Biochemist: The target is an allene oxide cyclase barrel-like domain-containing protein from Actinomycetes.

Its sequence is: MADLIVLRVPNEVVVKVVDDVVDLTDPQIGQSGVFDDELYDPDGKLIGTSHGSFRIEYVRPGDGGLLTYYSEDLTLDDGTIHAEGWADFNDVRTSKWVYYPATGTGGRYEGLTGFRTWRMTGVRAAAEARILLAE

The starting minibinder, 90 residues long, is: MKKLSKEDRELIKEVIDDLFDKAEKALESGDEDEFYKALGSPTKKQLLKQLKSLFEAIGGDSNLPKKKKPKELFEKIKEYKEIFEEEDKQ

Where does it sit?

Structural biologist: Mostly across the target's strands, on a surface with hydrophobic residues such as Trp86, Tyr99, Phe115 and Leu132 and charged ones such as Arg8, Arg60 and Arg130. Three binder helices and nearby loops face it. All structures and binding outcomes here are computed rather than measured.

Biochemist: Does p.Pro42Ala make this a better binder?

Structural biologist: No, it's predicted to be no different. The binder's loop residue Pro42 rests against target Tyr69 and Pro101, whereas alanine only grazes target Trp86. Gains elsewhere may compensate, including a hydrogen bond from binder Asp18 to target Tyr99 and a salt bridge from binder Lys22 to target Asp91. The starting sequence remains the working design.

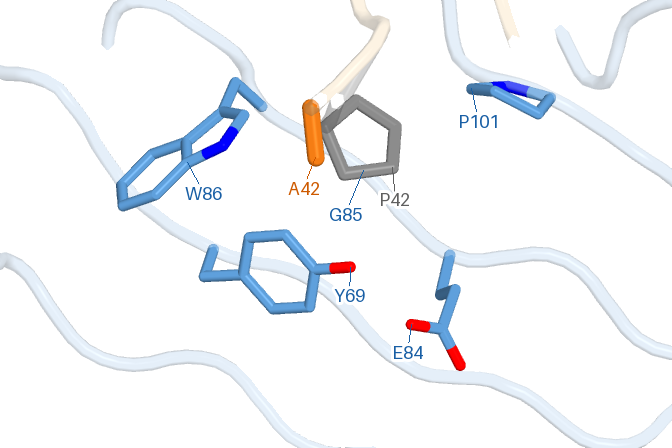
The p.Pro42Ala change near target Tyr69, Trp86 and Pro101, with the old side chain gray, the new one orange and target residues blue. These views use one predicted model apiece and draw its polar contacts as dashes; only those that persist from model to model count as bonds in the text.

Biochemist: What happens to affinity when p.Pro42Ser is introduced?

Structural biologist: Predicted affinity rises. Serine gives up proline's packing but hydrogen-bonds to target Trp86. The binder's Asp18 and Lys22 make the same gains as with alanine, so the bond offered by serine's small polar side chain is the likelier explanation. Ser42 enters the working design.

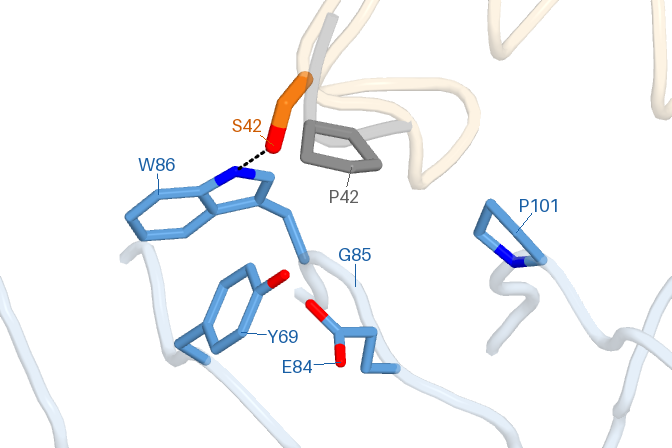
The p.Pro42Ser change near target Tyr69, Trp86 and Pro101.

Biochemist: Your verdict on p.Leu11Glu + p.Lys49Asn: help, hindrance or neither?

Structural biologist: A hindrance, by prediction. In the binder's first helix, Glu11 keeps leucine's contact with target Arg130 and adds a salt bridge. In the third helix, the shorter Asn49 loses most of lysine's contact with target Thr113. Contacts with target Ala2, Leu4 and Arg8 also go. Either change could be responsible, and neither is kept.

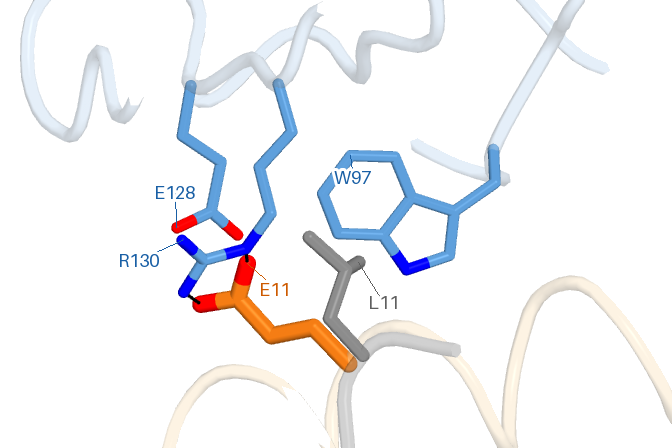
The p.Leu11Glu change near target Trp97, Glu128 and Arg130, with the old binder laid onto the new pose.

Biochemist: Does p.Lys22Arg + p.Leu39Tyr improve the binder?

Structural biologist: No, it's modelled as worse, so both are dropped. Binder Arg22 reproduces lysine's contacts with target Asp91, Trp97 and Tyr99. Tyr39, in the binder's second helix, is bulkier than leucine yet still only skims the target around Tyr99 and Phe115. Binder Lys2 loses its hydrogen bond to the backbone of target Ala2, but the contacts offer no clear cause.

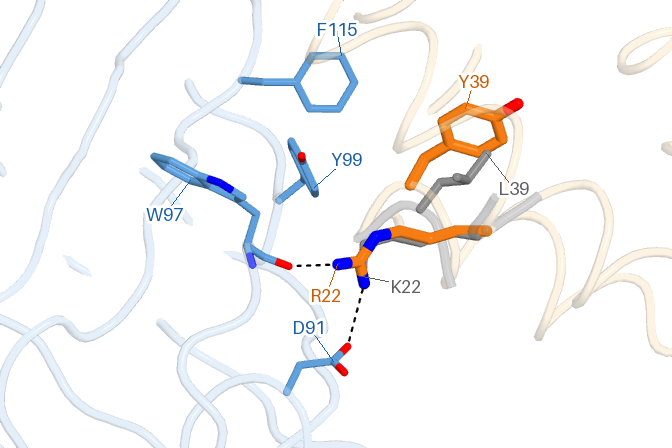
The p.Lys22Arg + p.Leu39Tyr changes near target Asp91, Trp97, Tyr99 and Phe115.

Biochemist: What happens to affinity with p.Val15Ala?

Structural biologist: Computed affinity falls, so valine stays. Both side chains lie against target Tyr99 from the binder's first helix, and the contacts don't explain the drop.

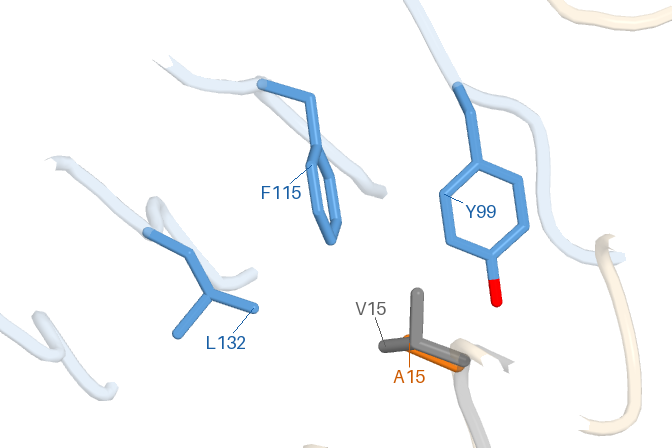
The p.Val15Ala change near target Tyr99, Phe115 and Leu132.

Biochemist: Is p.Ala57Gly a help, a hindrance or neither?

Structural biologist: A predicted help. Ala57, in the binder's third helix, presses on target Leu4, while glycine only brushes that residue and target Ala134. Meanwhile binder Leu11, Ile12 and Val15 all gain contact with target Leu132. Removing the methyl group may let the first helix settle more snugly. Gly57 joins Ser42 in the working design.

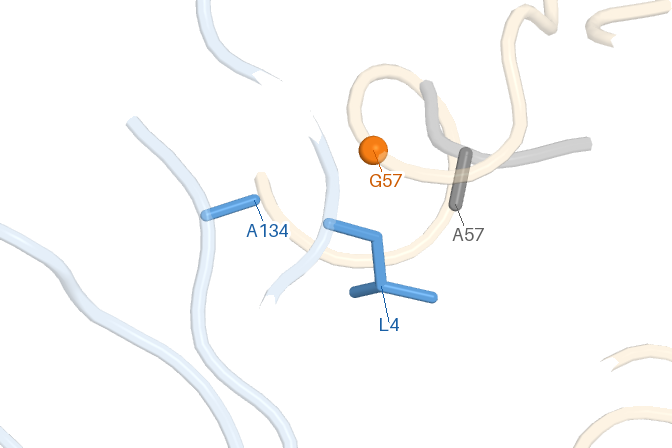
The p.Ala57Gly change near target Leu4 and Ala134.

Biochemist: Does p.Gly40Arg + p.Ser42Met make a better binder?

Structural biologist: No, a far worse one in the prediction, with no reliable placement on the target. In the working design, both loop residues hydrogen-bond to target Trp86, Gly40 backbone to backbone. Arginine may not suit a loop shape that glycine allows, and methionine lacks serine's hydroxyl. Their effects can't be separated, and both are discarded.

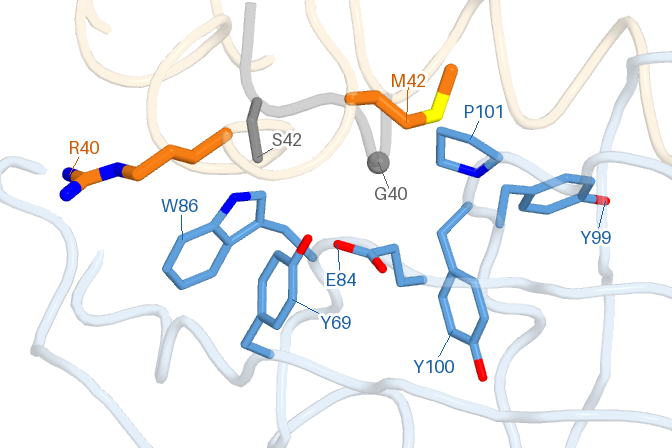
The p.Gly40Arg + p.Ser42Met variant laid onto the earlier design's pose, near target Tyr69, Trp86 and Pro101.

Biochemist: How does affinity respond to p.Leu11Ile?

Structural biologist: Predicted affinity holds steady. Binder Ile11 still meets target Arg8 and Arg130, and trades target Leu132 for Val6, one hydrophobic neighbour for another. Nearby contacts disappear without evident cost, including binder Asp8's salt bridge to target Arg8. The working design keeps leucine.

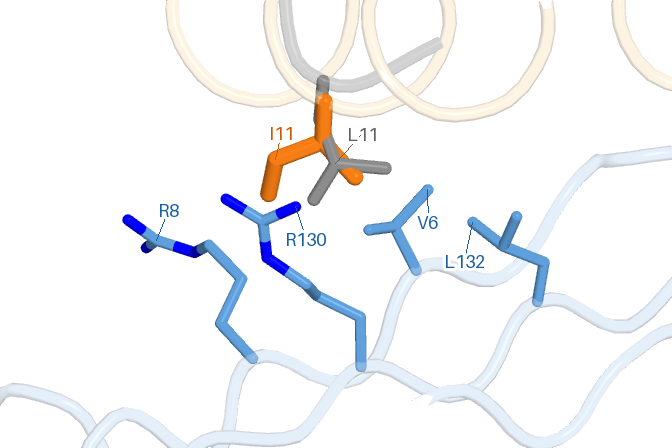
The p.Leu11Ile change near target Val6, Arg8, Arg130 and Leu132.

Biochemist: What's your verdict on p.Glu34Trp + p.Gln46Val?

Structural biologist: A large predicted hindrance, and neither is kept. Binder Glu34, in the second helix, hydrogen-bonds to target Tyr58 and lies against Arg60, while binder Gln46, in the third, meets target Pro101. Tryptophan removes the carboxylate, and valine is shorter and less suited to helices. Either could matter, but the new complex is too uncertain to read contacts from.

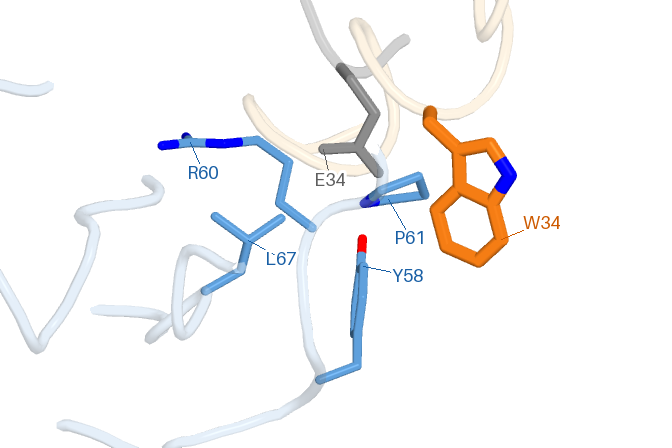
The p.Glu34Trp change near target Tyr58, Arg60, Pro61 and Leu67.

Biochemist: Does p.Lys2Glu + p.Glu34Leu improve binding?

Structural biologist: No, binding is expected to weaken. Lys2, in the binder's opening loop, bonds to the backbone of target Ala2 and pairs with target Asp3. Glutamate holds neither, plausibly because like charges repel. Binder Leu34 touches target Arg60 and Pro61 but cannot make glutamate's hydrogen bond to Tyr58. A new salt bridge from binder Lys25 to target Asp63 apparently doesn't compensate, and the pair is dropped.

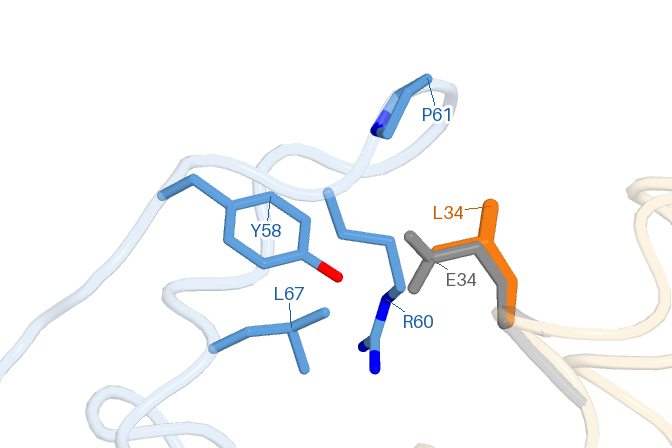
The p.Glu34Leu change near target Tyr58, Arg60 and Pro61.

Biochemist: What happens to affinity with p.Glu34Lys + p.Leu39His?

Structural biologist: Predicted affinity falls sharply, and no trustworthy bound arrangement emerges. Binder Lys34 would replace the partner of target Tyr58 with a positive charge near target Arg60. Binder His39 makes a hydrophobic position more polar, though leucine there only grazes the target. Repulsion is plausible but not isolated, and neither change carries forward.

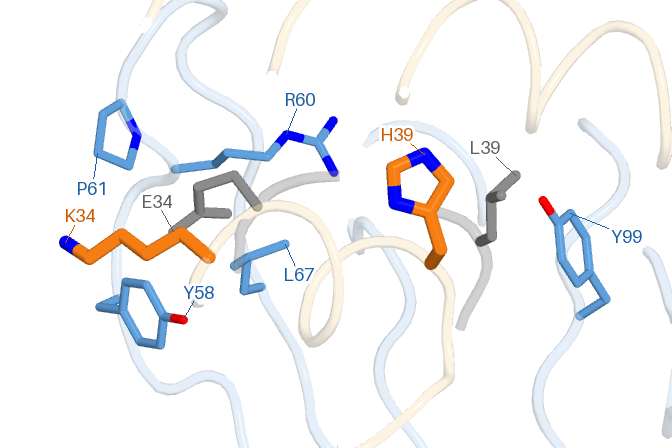
The p.Glu34Lys + p.Leu39His changes near target Tyr58, Arg60 and Tyr99.

Biochemist: And p.Glu34Met alone: help, hindrance or neither?

Structural biologist: A hindrance, as modelled. Methionine still rests on target Arg60 but loses both the packing and the hydrogen bond with target Tyr58. Binder Lys37 gains contact with target Leu67, while binder Lys2 loses its bond to target Ala2. This single change suggests the carboxylate matters, which fits the other replacements here. Glu34 stays.

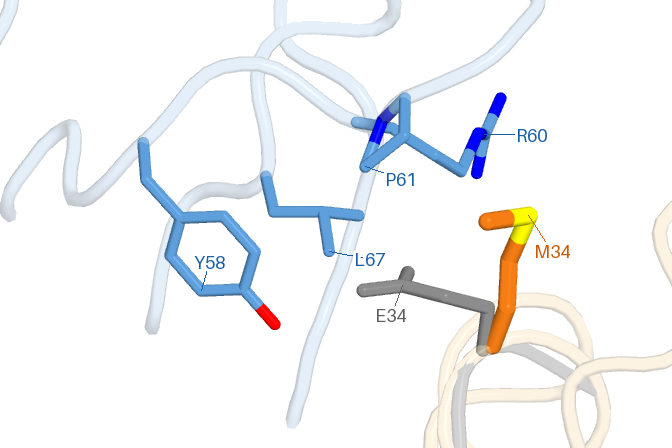
The p.Glu34Met change near target Tyr58, Arg60 and Leu67.

Biochemist: Does p.Phe74Tyr make this a better binder?

Structural biologist: No, it's predicted to be about the same. This position is in the binder's fourth helix, where neither ring makes lasting contact with the target, so the added hydroxyl presumably has little to offer. Phenylalanine is retained.

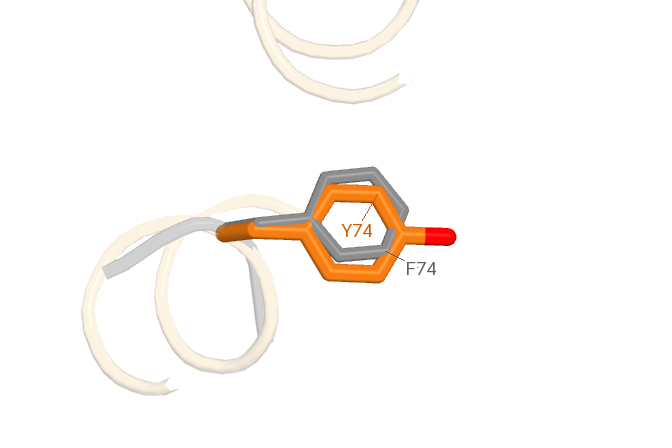
The p.Phe74Tyr change, with no target residue close enough to be drawn.

Biochemist: What happens when p.Val15Ala goes into the working design now that it carries Gly57?

Structural biologist: Computed affinity holds steady. Binder Ala15 keeps target Tyr99 but loses target Leu132, which binder Ile12 also releases. Binder Leu11 gains target Val6, perhaps offsetting that. The same change is unfavourable in the Ala57 design, so its effect seems to depend on context. The working design is unchanged.

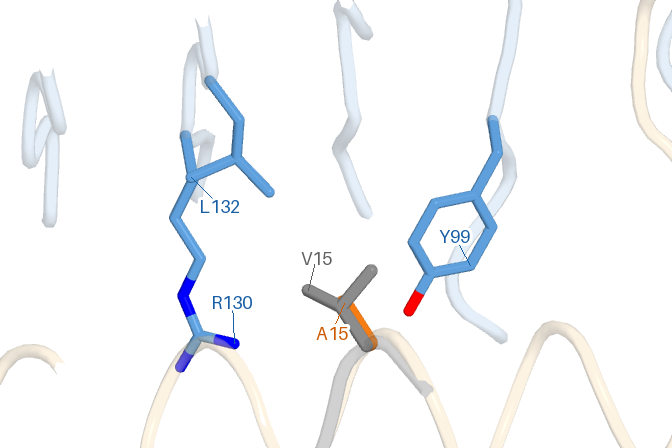
The p.Val15Ala change near target Tyr99, Arg130 and Leu132.

Biochemist: Your verdict on p.Lys37Pro?

Structural biologist: A predicted hindrance. Proline preserves the contact with target Trp86 but loses lysine's hydrogen bond to target Tyr58. Lacking a backbone amide hydrogen, it may also strain the binder's second helix. Lys37 stays.

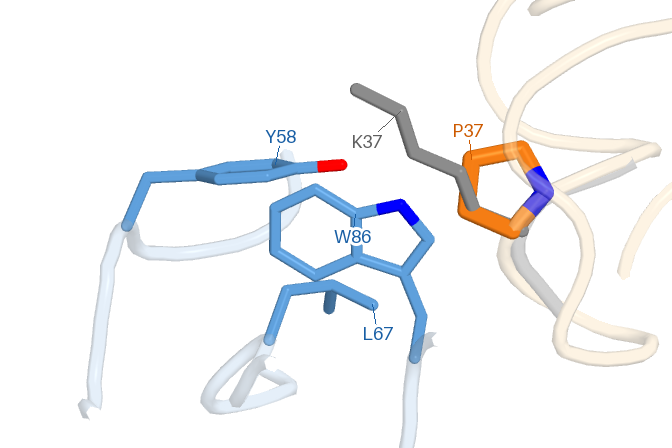
The p.Lys37Pro change near target Tyr58, Leu67 and Trp86.

Biochemist: Does p.Ser41Trp give a better binder?

Structural biologist: No, a far worse one by prediction. The binder's loop residue Ser41 only brushes target Trp86 and Pro101, whereas tryptophan lies against target Pro101 and Phe115. However, binder Ser42 and Asp18 lose their hydrogen bonds to target Trp86 and Tyr99, and binder Ile12 leaves target Leu132. The large ring seems to gain its packing at the expense of the surrounding interface, so serine stays.

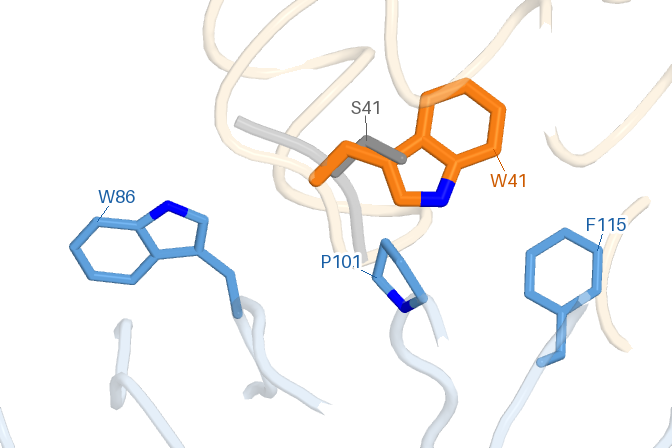
The p.Ser41Trp change near target Trp86, Pro101 and Phe115.

Biochemist: What does p.Gly40Lys + p.Ser42Pro do to affinity?

Structural biologist: Predicted affinity falls steeply, and the binder can't be placed with any certainty. Both loop residues that hydrogen-bond to target Trp86 are replaced. The starting design accommodates Pro42, which casts suspicion on losing Gly40, though that change never appears alone. Neither is kept.

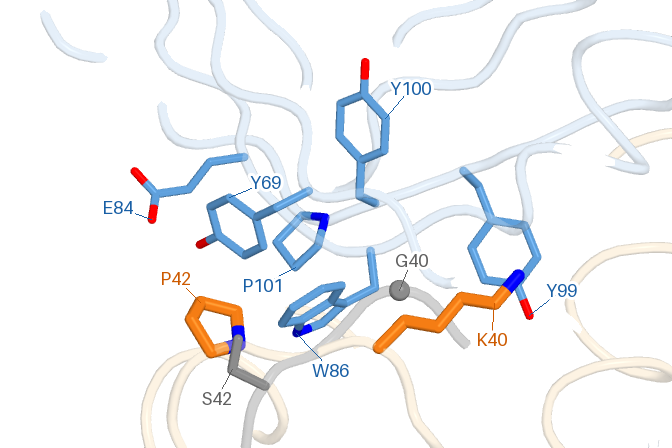
The p.Gly40Lys + p.Ser42Pro changes near target Tyr69, Trp86 and Pro101.

Biochemist: Is p.Ile12Ala + p.Val15Ala a help, a hindrance or neither?

Structural biologist: A help, in the prediction, and both enter the working design. In the binder's first helix, Ala12 only grazes target Leu4 and Leu132, where isoleucine sits firmly, and Ala15 keeps target Tyr99 but loses Leu132. Binder Leu11 trades target Leu132 for Val6, and binder Glu7 loses its backbone hydrogen bond to target Arg8. The binder's own Leu4 now meets target Leu4, and binder Leu51 reaches target Phe115.

Smaller side chains may let the helices reseat. Since p.Val15Ala alone is neutral in this background, the gain seems to need p.Ile12Ala, either by itself or through the pairing.

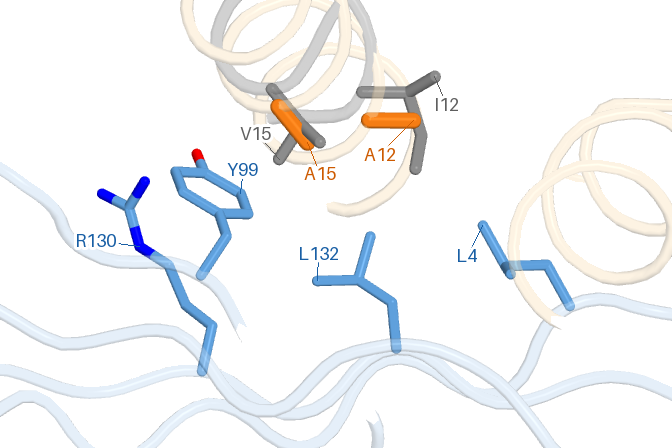
The p.Ile12Ala + p.Val15Ala changes near target Leu4, Tyr99, Arg130 and Leu132.

Biochemist: Which design is best overall?

Structural biologist: The one carrying p.Ile12Ala + p.Val15Ala + p.Pro42Ser + p.Ala57Gly. It is predicted to bind far better than the start, with a confidently modelled interface in which binder Gly57 now forms a backbone hydrogen bond with target Leu4.

Its sequence is: MKKLSKEDRELAKEAIDDLFDKAEKALESGDEDEFYKALGSSTKKQLLKQLKSLFEGIGGDSNLPKKKKPKELFEKIKEYKEIFEEEDKQ

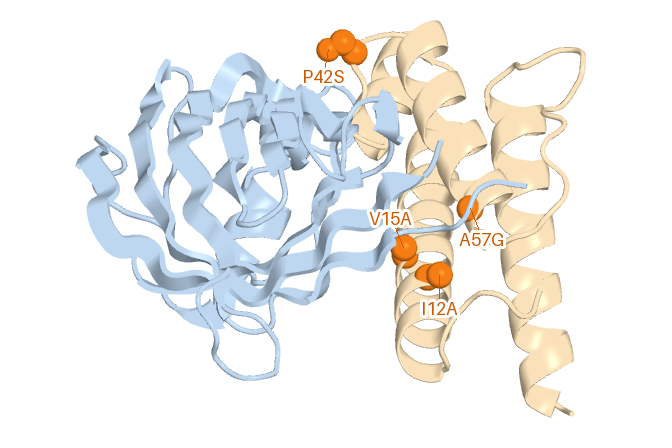
The whole final complex, with the target pale blue, the binder pale orange and side chains that differ from the start as orange spheres.

Biochemist: So what does this target want from a binder?

Structural biologist: The predictions favor a loop of small residues beside target Trp86, with binder Gly40 bonding through its backbone, Ser41 adding little bulk and Ser42 supplying a hydrogen bond. They also favor binder Glu34 and Lys37 as polar partners for target Tyr58.

Along the binder's first helix, the modelled interface uses a hydrophobic residue at position 11, with Glu14, Asp18 and Lys22 engaging target Arg130, Tyr99 and Asp91 respectively. Binder Leu19, Leu51 and Leu54 cover target Phe115, though no design probes their importance. Less bulk is favored near target Leu4 and Leu132, with glycine at binder position 57 and alanines together at 12 and 15.

The predictions argue against large side chains in the binder's 40–42 loop, against giving up its carboxylate at 34 and against proline at 37. Where added packing comes with the loss of these hydrogen bonds, they favor keeping the bonds.